The starting design is an antibody Fv, a heavy and a light variable domain, set against tubulin-specific chaperone A from Endocarpon pusillum. The structures and binding effects described here are all model predictions, and experiments might show something different.

Target: MEDLQELYATAKDEFEMAAEETEKKTVYAPEDREAAREALKLLKDTYEKSLKLSSPQIAEEIRGRVSQRIRELDNANTALEESAMEG

Starting design: VH: QVQLVQSGGGVVQPRRSLRLSCAASGFTLSSYYMHWVRQAPGKGLEWVAVIGRSRGNTYYADSVKGRFTVSRDNSKNTLYLQMNSLRAEDTSVYYCARLLLAAQYRRGGGKDGNTWGQGTLVTVSS VL: QPVLTQPPSASGSPGQRVTISCSGSSSNIGRGDVNWYQQLPGTAPKLLIYSNNKRQSGVPDRFSGSKSGTSASLAISGLQSEDEAVYYCAAEDNNPSQPDVFGGGTKLTVL

This is the structural model for those sequences.
Amino acid sequence: MEDLQELYATAKDEFEMAAEETEKKTVYAPEDREAAREALKLLKDTYEKSLKLSSPQIAEEIRGRVSQRIRELDNANTALEESAMEG
Amino acid sequence: QVQLVQSGGGVVQPRRSLRLSCAASGFTLSSYYMHWVRQAPGKGLEWVAVIGRSRGNTYYADSVKGRFTVSRDNSKNTLYLQMNSLRAEDTSVYYCARLLLAAQYRRGGGKDGNTWGQGTLVTVSS
Amino acid sequence: QPVLTQPPSASGSPGQRVTISCSGSSSNIGRGDVNWYQQLPGTAPKLLIYSNNKRQSGVPDRFSGSKSGTSASLAISGLQSEDEAVYYCAAEDNNPSQPDVFGGGTKLTVL
Repeated sequence: MEDLQELYATAKDEFEMAAEETEKKTVYAPEDREAAREALKLLKDTYEKSLKLSSPQIAEEIRGRVSQRIRELDNANTALEESAMEG
Repeated sequence: QVQLVQSGGGVVQPRRSLRLSCAASGFTLSSYYMHWVRQAPGKGLEWVAVIGRSRGNTYYADSVKGRFTVSRDNSKNTLYLQMNSLRAEDTSVYYCARLLLAAQYRRGGGKDGNTWGQGTLVTVSS
Repeated sequence: QPVLTQPPSASGSPGQRVTISCSGSSSNIGRGDVNWYQQLPGTAPKLLIYSNNKRQSGVPDRFSGSKSGTSASLAISGLQSEDEAVYYCAAEDNNPSQPDVFGGGTKLTVL
């Protein structure tokens, strides 16, 4: 659980950096968006592994605590990628 | 402790080449945007080039585009600036720098900070 | 010519307050944050202020920064002789040929 919290914090920070550089239209935006996607992928992969390695009761606790935040961040990353393509 | 140690400067004739080195310690180069900034004698700071994070995209000032190439060797954690077709106006102190001007800096809270190398003088003279 | 405009010089007596202005545009200061660097004679620049108004570790609280619109300002109160240096503002720009821009520098003289 603590590992998932750290991975979420990293993925959120990477997303926020990518969003800021994308809004500013700097040359840094594309690589920052890639870093945000990679951090999100690591978070999602680790989350799925944690569910598979846990008892049904613990997996349900993990899912209850984490799944909504991951979904929201995933949606935000998708929206950011779409906004970057509109320029 | 984050540190950038530079080498490779000197006096060189016009139209010749020179490679500057910038060895990093205390952090992984490919995790950060790394910059070259120069300063002509008695003048201000001029941005020269940047290399990106793990993908390593590069961007150059118009004054050096086509002549200078920024690169890095991740196994040596070392940044390079290859300077070809040197001109008198390229005479400057060259700094490598980790500039954290965007959200990346806010993430660090200032602890890892901006870091500049000590500077390397390049003199282009016939 | 530098993209950000600073006065070329400033001066003050010990104990006084001095401000150094930095004027940019909507493509740089208007979109993002400003850093300030101090360059002592014969040395590399050192970060003084980041994110408009935050002091780097080890910088005295008599240094402060602010930003409004497309302009920024560095203030130094309680001026001391060791403050004699050149001060540069810097920001990101959305120009791919110059994604980081500097001011021309302000030479501060302590009288």

Residues are numbered sequentially along each chain, without an antibody numbering scheme. Binder residues are called heavy or light, and all others belong to the target.

The Fv sits on an acidic, mostly helical surface interrupted by a loop from Lys25 to Val27. CDR-H3 lies over Asp13, Met17 and Glu20, while CDR-H2 reaches Glu31, Asp32 and Glu34. Both chains meet around Tyr28, and the light chain also touches Lys24 and Val27. Each design is compared with the baseline, the best one so far, beginning with this one.

## Heavy Gln104

Is heavy Q104E predicted to weaken the interaction? No, it tightens in the model. Heavy Gln104 in CDR-H3 packs against Met17, whereas the similarly sized glutamate only grazes it. Lighter contact and another negative charge near an acidic target offer no obvious explanation for the gain. This design becomes the baseline.

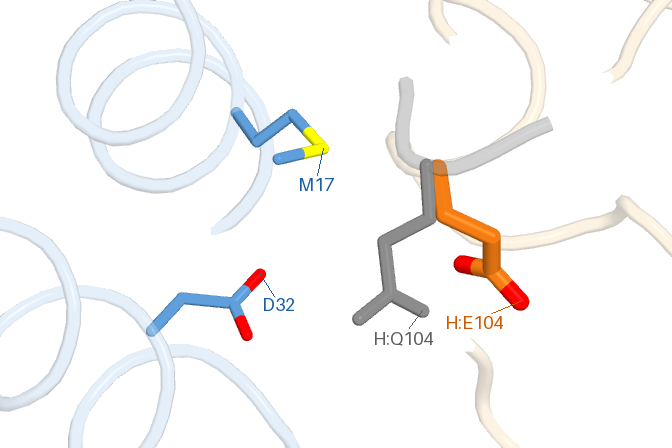
Heavy Q104E with target Met17 and Asp32, showing the old side chain in gray, the new one in orange and target residues in blue. Dashes in these pictures mark polar contacts in a single prediction; the text follows the consensus of the predictions, so the two can differ.

## Heavy Arg107 and light Asp100

Does heavy R107T with light D100F reduce predicted binding? Yes, it does. Heavy Arg107 in CDR-H3 forms salt bridges with Asp13 and Glu14, but the short, neutral threonine merely rests against Asp13. In CDR-L3, phenylalanine gives up the hydrogen bond from light Asp100 to Tyr28, although light Pro99 gains a backbone bond to that tyrosine. The lost charge pairing is a plausible cause, but the mutations are not tested separately. The baseline stays.

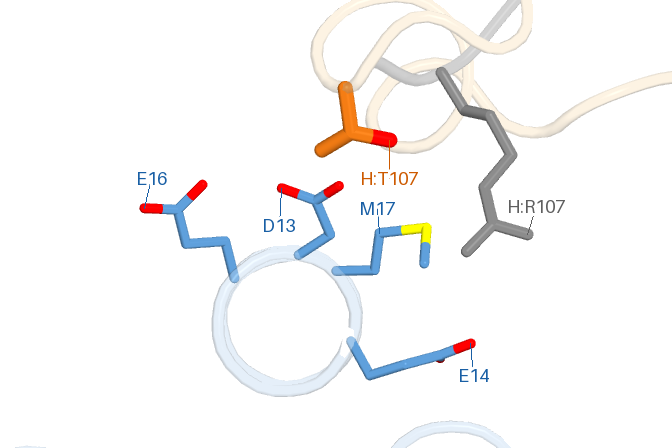
Heavy R107T with target Asp13, Glu14, Glu16 and Met17.

## Heavy Val50 and light Pro96

Suppose we introduce heavy V50A and light P96D: what happens to binding? It is predicted to fall sharply. Heavy Val50 packs on Tyr28 and light Pro96 on Val27, and both replacements barely reach those partners. The backbone hydrogen bonds from heavy Arg55 and Gly56 to Glu31 also disappear. Thinner nonpolar packing may let CDR-H2 shift, with either mutation potentially responsible. Neither is kept.

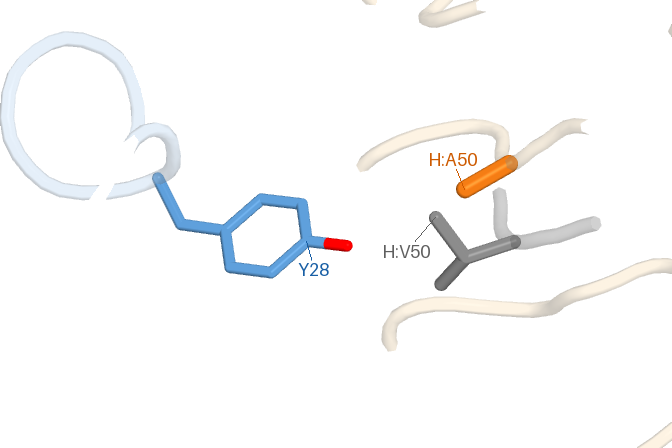
Heavy V50A with target Tyr28.

## Heavy Ala102

Is heavy A102Y worth synthesizing for tighter binding? No, it is predicted to bind worse. Heavy Ala102 in CDR-H3 touches Tyr28, and tyrosine extends that packing to Met17 and Glu21. More contact does not help here, and the contacts alone do not say why. Perhaps the large ring crowds a space that suits a methyl group. Alanine stays.

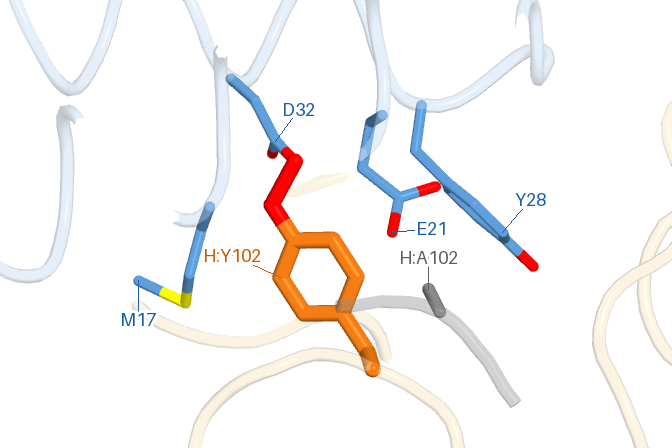
Heavy A102Y with target Met17, Glu21, Tyr28 and Asp32.

## Heavy Arg55, light Asn94 and light Pro96

Is heavy R55H with light N94T/P96R expected to bind worse than the baseline? No, the prediction is better. In CDR-H2, histidine trades the salt bridge between heavy Arg55 and Glu34 for hydrogen bonds to Glu34 and Glu38. It keeps the backbone bond to Glu31, and heavy Ser54 adds another.

In CDR-L3, light Thr94 packs against Lys25, which asparagine only brushes, and light Arg96 maintains proline's contact with Val27. The wider hydrogen bonding and closer fit to the target's loop may both help, though no single mutation can take the credit. All three enter the baseline.

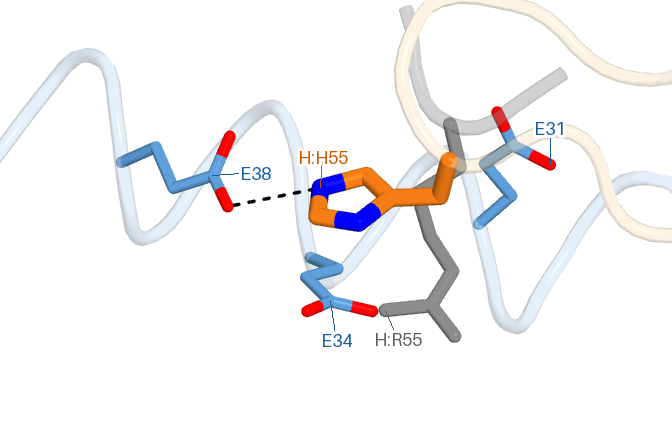
Heavy R55H with target Glu31, Glu34 and Glu38.

## Heavy Gly56

Is heavy G56L likely to strengthen binding? No, the model weakens it greatly. Heavy Gly56 bonds to Glu31 through its backbone, while leucine has no lasting contact with the target. Heavy His55 also loses its backbone bond to Glu31, and heavy Arg53 its salt bridge to Glu14. Glycine permits backbone angles that are difficult for other residues, so it probably lets CDR-H2 curl around Glu31. It stays.

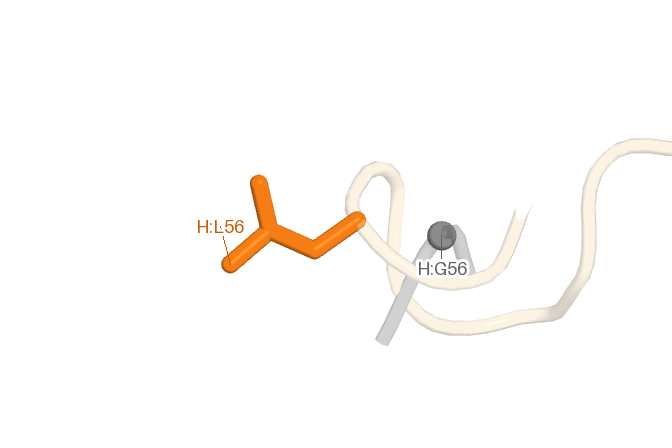
Heavy G56L, with the old binder laid onto the new pose and no target residue near enough to draw.

## Heavy Tyr105 and light Asp100

Is heavy Y105L with light D100H predicted to weaken the interaction? No, the computed interaction tightens. Neither tyrosine nor leucine at heavy 105 touches the target consistently. Light His100 gives up aspartate's hydrogen bond to Tyr28, and light Pro99 stops packing on that ring.

These losses do not explain the gain, though removing a negative charge near an acidic target might contribute. The bond from light Asp100 appears dispensable, which makes heavy R107T the stronger suspect in the earlier pairing with light D100F. Heavy Y105L and light D100H join the baseline.

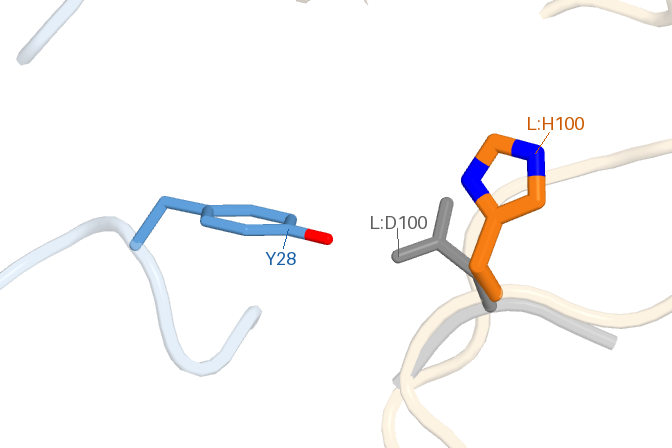
Light D100H with target Tyr28.

## Heavy Leu101

Does heavy L101W reduce binding in the model? Yes, by a large margin. Heavy Leu101 in CDR-H3 nestles among Met17, Glu21 and Tyr28, whereas tryptophan finds no stable contact. Heavy His35 leaves Tyr28, and heavy Gly56 and Asn57 lose their backbone bonds to Glu31. The rigid indole seems too large for leucine's place, disturbing the interface well beyond its own loop. The baseline is unchanged.

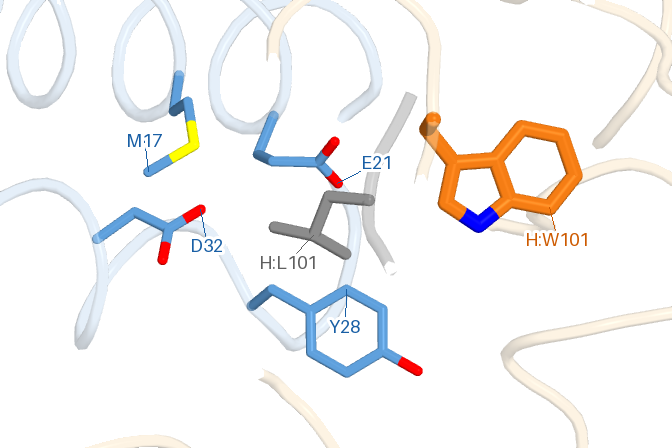
Heavy L101W with target Met17, Glu21, Tyr28 and Asp32.

## Heavy Tyr33, heavy Glu104 and light Arg31

What happens to binding if we introduce heavy Y33N/E104M and light R31Y? The prediction drops steeply. Heavy Tyr33 in CDR-H1 packs against Tyr28 and Asp32, hydrogen bonding to the former's backbone and to the latter. The shorter asparagine retains only the Tyr28 packing. Heavy Met104 touches Met17, as glutamate does in this baseline, and light Tyr31 packs on Lys24, which arginine only skims. Losing the reach of heavy Tyr33 is the likeliest cause, though it is not isolated. None is carried forward.

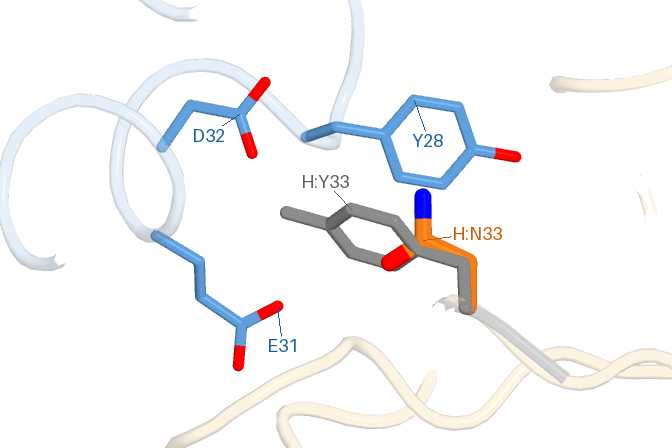
Heavy Y33N with target Tyr28, Glu31 and Asp32.

## Heavy Arg53

Is heavy R53T worth making for tighter binding? No, it is expected to bind far worse. Heavy Arg53 in CDR-H2 forms salt bridges with Glu14 and Asp32, on either side of the target's loop in sequence. Threonine keeps the backbone bond to Glu31 but has neither the length nor the charge for those bridges, and heavy Ser54 loses its bond to Glu31. As the only mutation, it gives good evidence that the arginine side chain matters. The baseline keeps it.

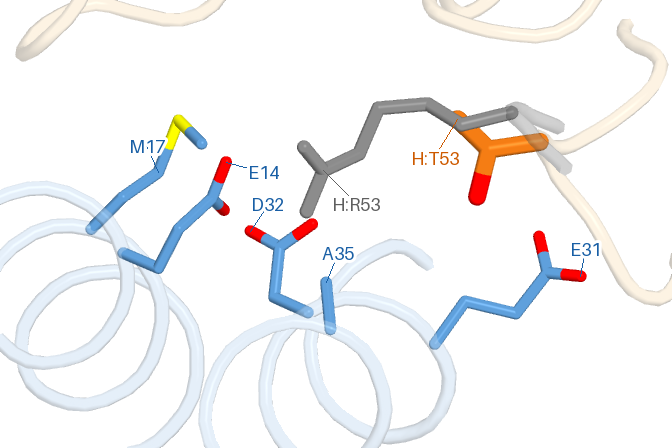
Heavy R53T with target Glu14, Met17, Glu31, Asp32 and Ala35.

## Heavy His35, Gly52 and Ala103

Is heavy H35K/G52N/A103K predicted to bind worse than the baseline? Yes, much worse. Heavy Lys35 abandons histidine's packing on Tyr28. Heavy Asn52 presses against Glu31, which glycine hardly touches, while heavy Arg53 and Gly56 lose their backbone bonds to it. Heavy Lys103 keeps alanine's contact with Met17 and adds salt bridges to Asp13 and Glu16. Those new bridges apparently cannot offset the disruption around Tyr28 and Glu31. All three mutations are dropped.

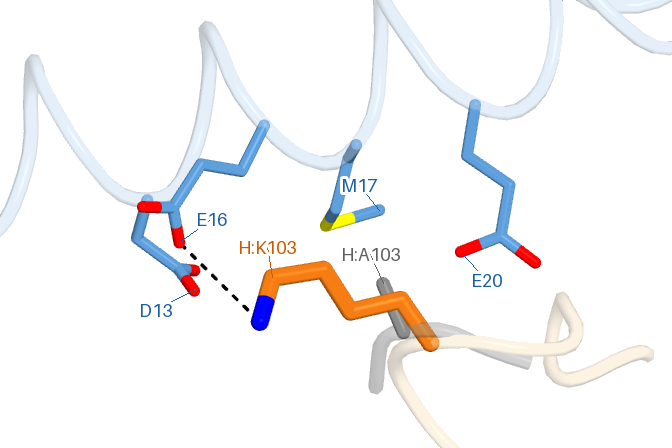
Heavy A103K with target Asp13, Glu16, Met17 and Glu20.

## Heavy Gly52 and Asn57

Is heavy G52N/N57L likely to strengthen binding? No, it is predicted to weaken it severely. Heavy Asn52 now hydrogen bonds to Glu31, but heavy Leu57 loses asparagine's backbone bond to the same residue. Heavy His55 also lets go of Glu38. Both designs containing heavy G52N fare badly, hinting that a side chain here crowds CDR-H2, although each carries other mutations. The baseline stands.

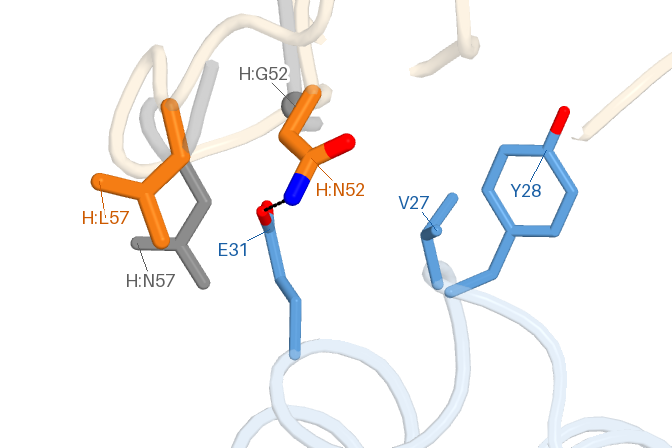
Heavy G52N/N57L with target Val27, Tyr28 and Glu31.

## Heavy Tyr59 and light Glu92

Does heavy Y59F with light E92K weaken the modelled interaction? Yes, it weakens it. Heavy Phe59 packs on Val27 just as tyrosine does. Light Glu92 in CDR-L3 sits near the like-charged Glu21 but forms a salt bridge with Lys24. Lysine removes both the repulsion and the bridge while still packing on Thr26 and Tyr28. Heavy Gly56 and Asn57 also lose their backbone bonds to Glu31. The bridge may be worth more than the repulsion costs, and neither mutation is kept.

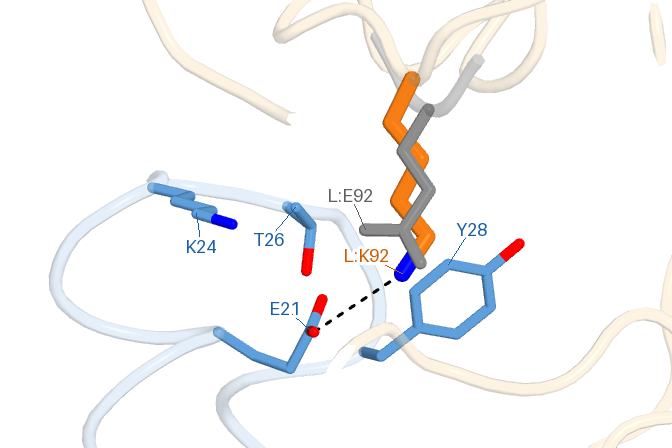
Light E92K with target Glu21, Lys24, Thr26 and Tyr28.

## Heavy Tyr59

Does heavy Y59F alone reduce predicted binding? No, binding holds about level. The ring still packs on Val27, so the hydroxyl seems unnecessary, even though heavy His55 loses a hydrogen bond to Glu34. This points to light E92K as the source of the previous decline. With no clear gain, the baseline retains tyrosine.

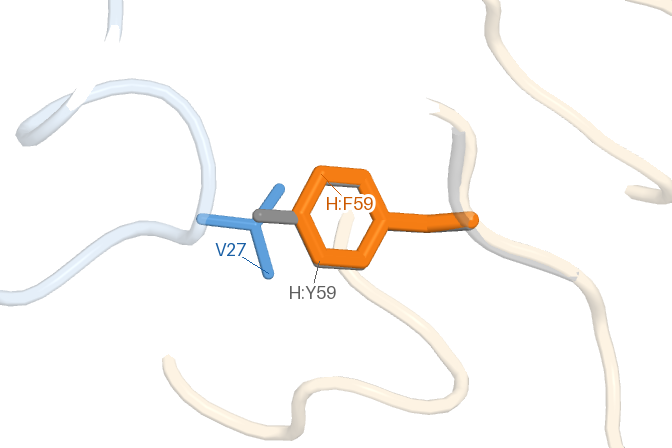
Heavy Y59F with target Val27.

## Heavy Arg53 and Arg106

Suppose we try heavy R53K/R106Y: what happens to binding? It decreases greatly in the prediction. Heavy Lys53 keeps the salt bridge to Asp32 and the backbone bond to Glu31 but misses Glu14. Arginine's broad guanidinium group may span both acids better than lysine's single amine. In CDR-H3, heavy Tyr106 also loses arginine's salt bridge to Glu20, so the decline cannot be assigned to lysine alone. Both arginines stay.

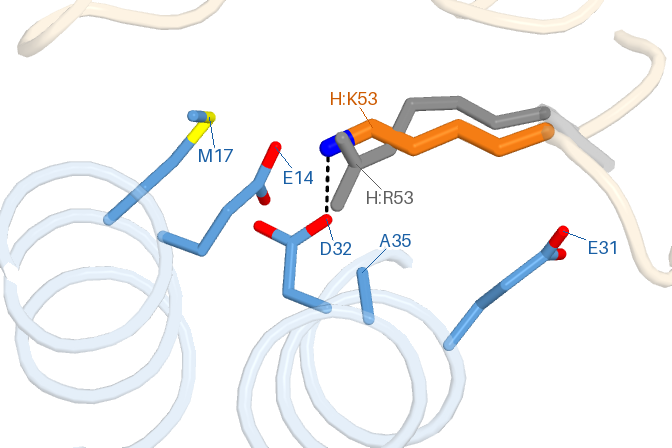
Heavy R53K with target Glu14, Met17, Glu31, Asp32 and Ala35.

## Heavy Arg53, Tyr59 and Leu101

Is heavy R53Y/Y59R/L101G worth synthesizing for tighter binding? No, its predicted binding is far worse. The mutations remove the charge that pairs with Glu14 and Asp32, the ring against Val27, and the leucine among Met17, Glu21 and Tyr28. The model cannot place this variant reliably, so its new contacts are unknown. Losing these supports together is a plausible explanation, and the baseline remains.

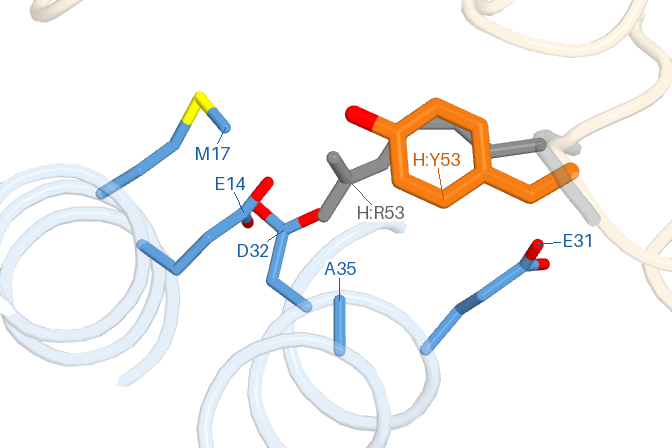
Heavy R53Y with target Glu14, Met17, Glu31, Asp32 and Ala35, the variant laid onto the earlier design's pose.

## What the target asks of a binder

The best design carries heavy R55H/Q104E/Y105L and light N94T/P96R/D100H. It is predicted to bind far better than the starting design, with a confidently modelled interface.

Best design: VH: QVQLVQSGGGVVQPRRSLRLSCAASGFTLSSYYMHWVRQAPGKGLEWVAVIGRSHGNTYYADSVKGRFTVSRDNSKNTLYLQMNSLRAEDTSVYYCARLLLAAELRRGGGKDGNTWGQGTLVTVSS VL: QPVLTQPPSASGSPGQRVTISCSGSSSNIGRGDVNWYQQLPGTAPKLLIYSNNKRQSGVPDRFSGSKSGTSASLAISGLQSEDEAVYYCAAEDTNRSQPHVFGGGTKLTVL

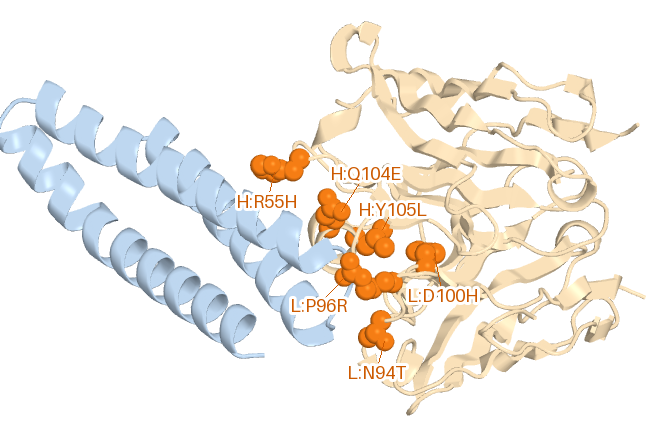
The whole final complex, with the target in pale blue, the binder in pale orange and side chains that differ from the start as orange spheres.

The predictions favor a snug fit around Met17 and Tyr28, with leucine at heavy 101 and a small residue at heavy 102. Heavy Tyr33 and His35 complete the packing on Tyr28, and an aromatic ring at heavy 59 covers Val27. Light Thr94 and Arg96 lie along the target's loop, although their individual contributions are unresolved.

They also favor a CDR-H2 whose backbone wraps Glu31, with glycine at heavy 56 and probably heavy 52, and with heavy His55 reaching Glu34 and Glu38. Charges work best in specific pairs: most clearly heavy Arg53 with Glu14 and Asp32, and probably heavy Arg106 with Glu20, heavy Arg107 with Asp13, and light Glu92 with Lys24.

The changes to avoid, by these predictions, are bulky rings at heavy 101 or 102, loss of those charge pairs, and anything that pulls CDR-H2 away from Glu31. Even on this acidic surface, added positive charge does not guarantee better predicted binding.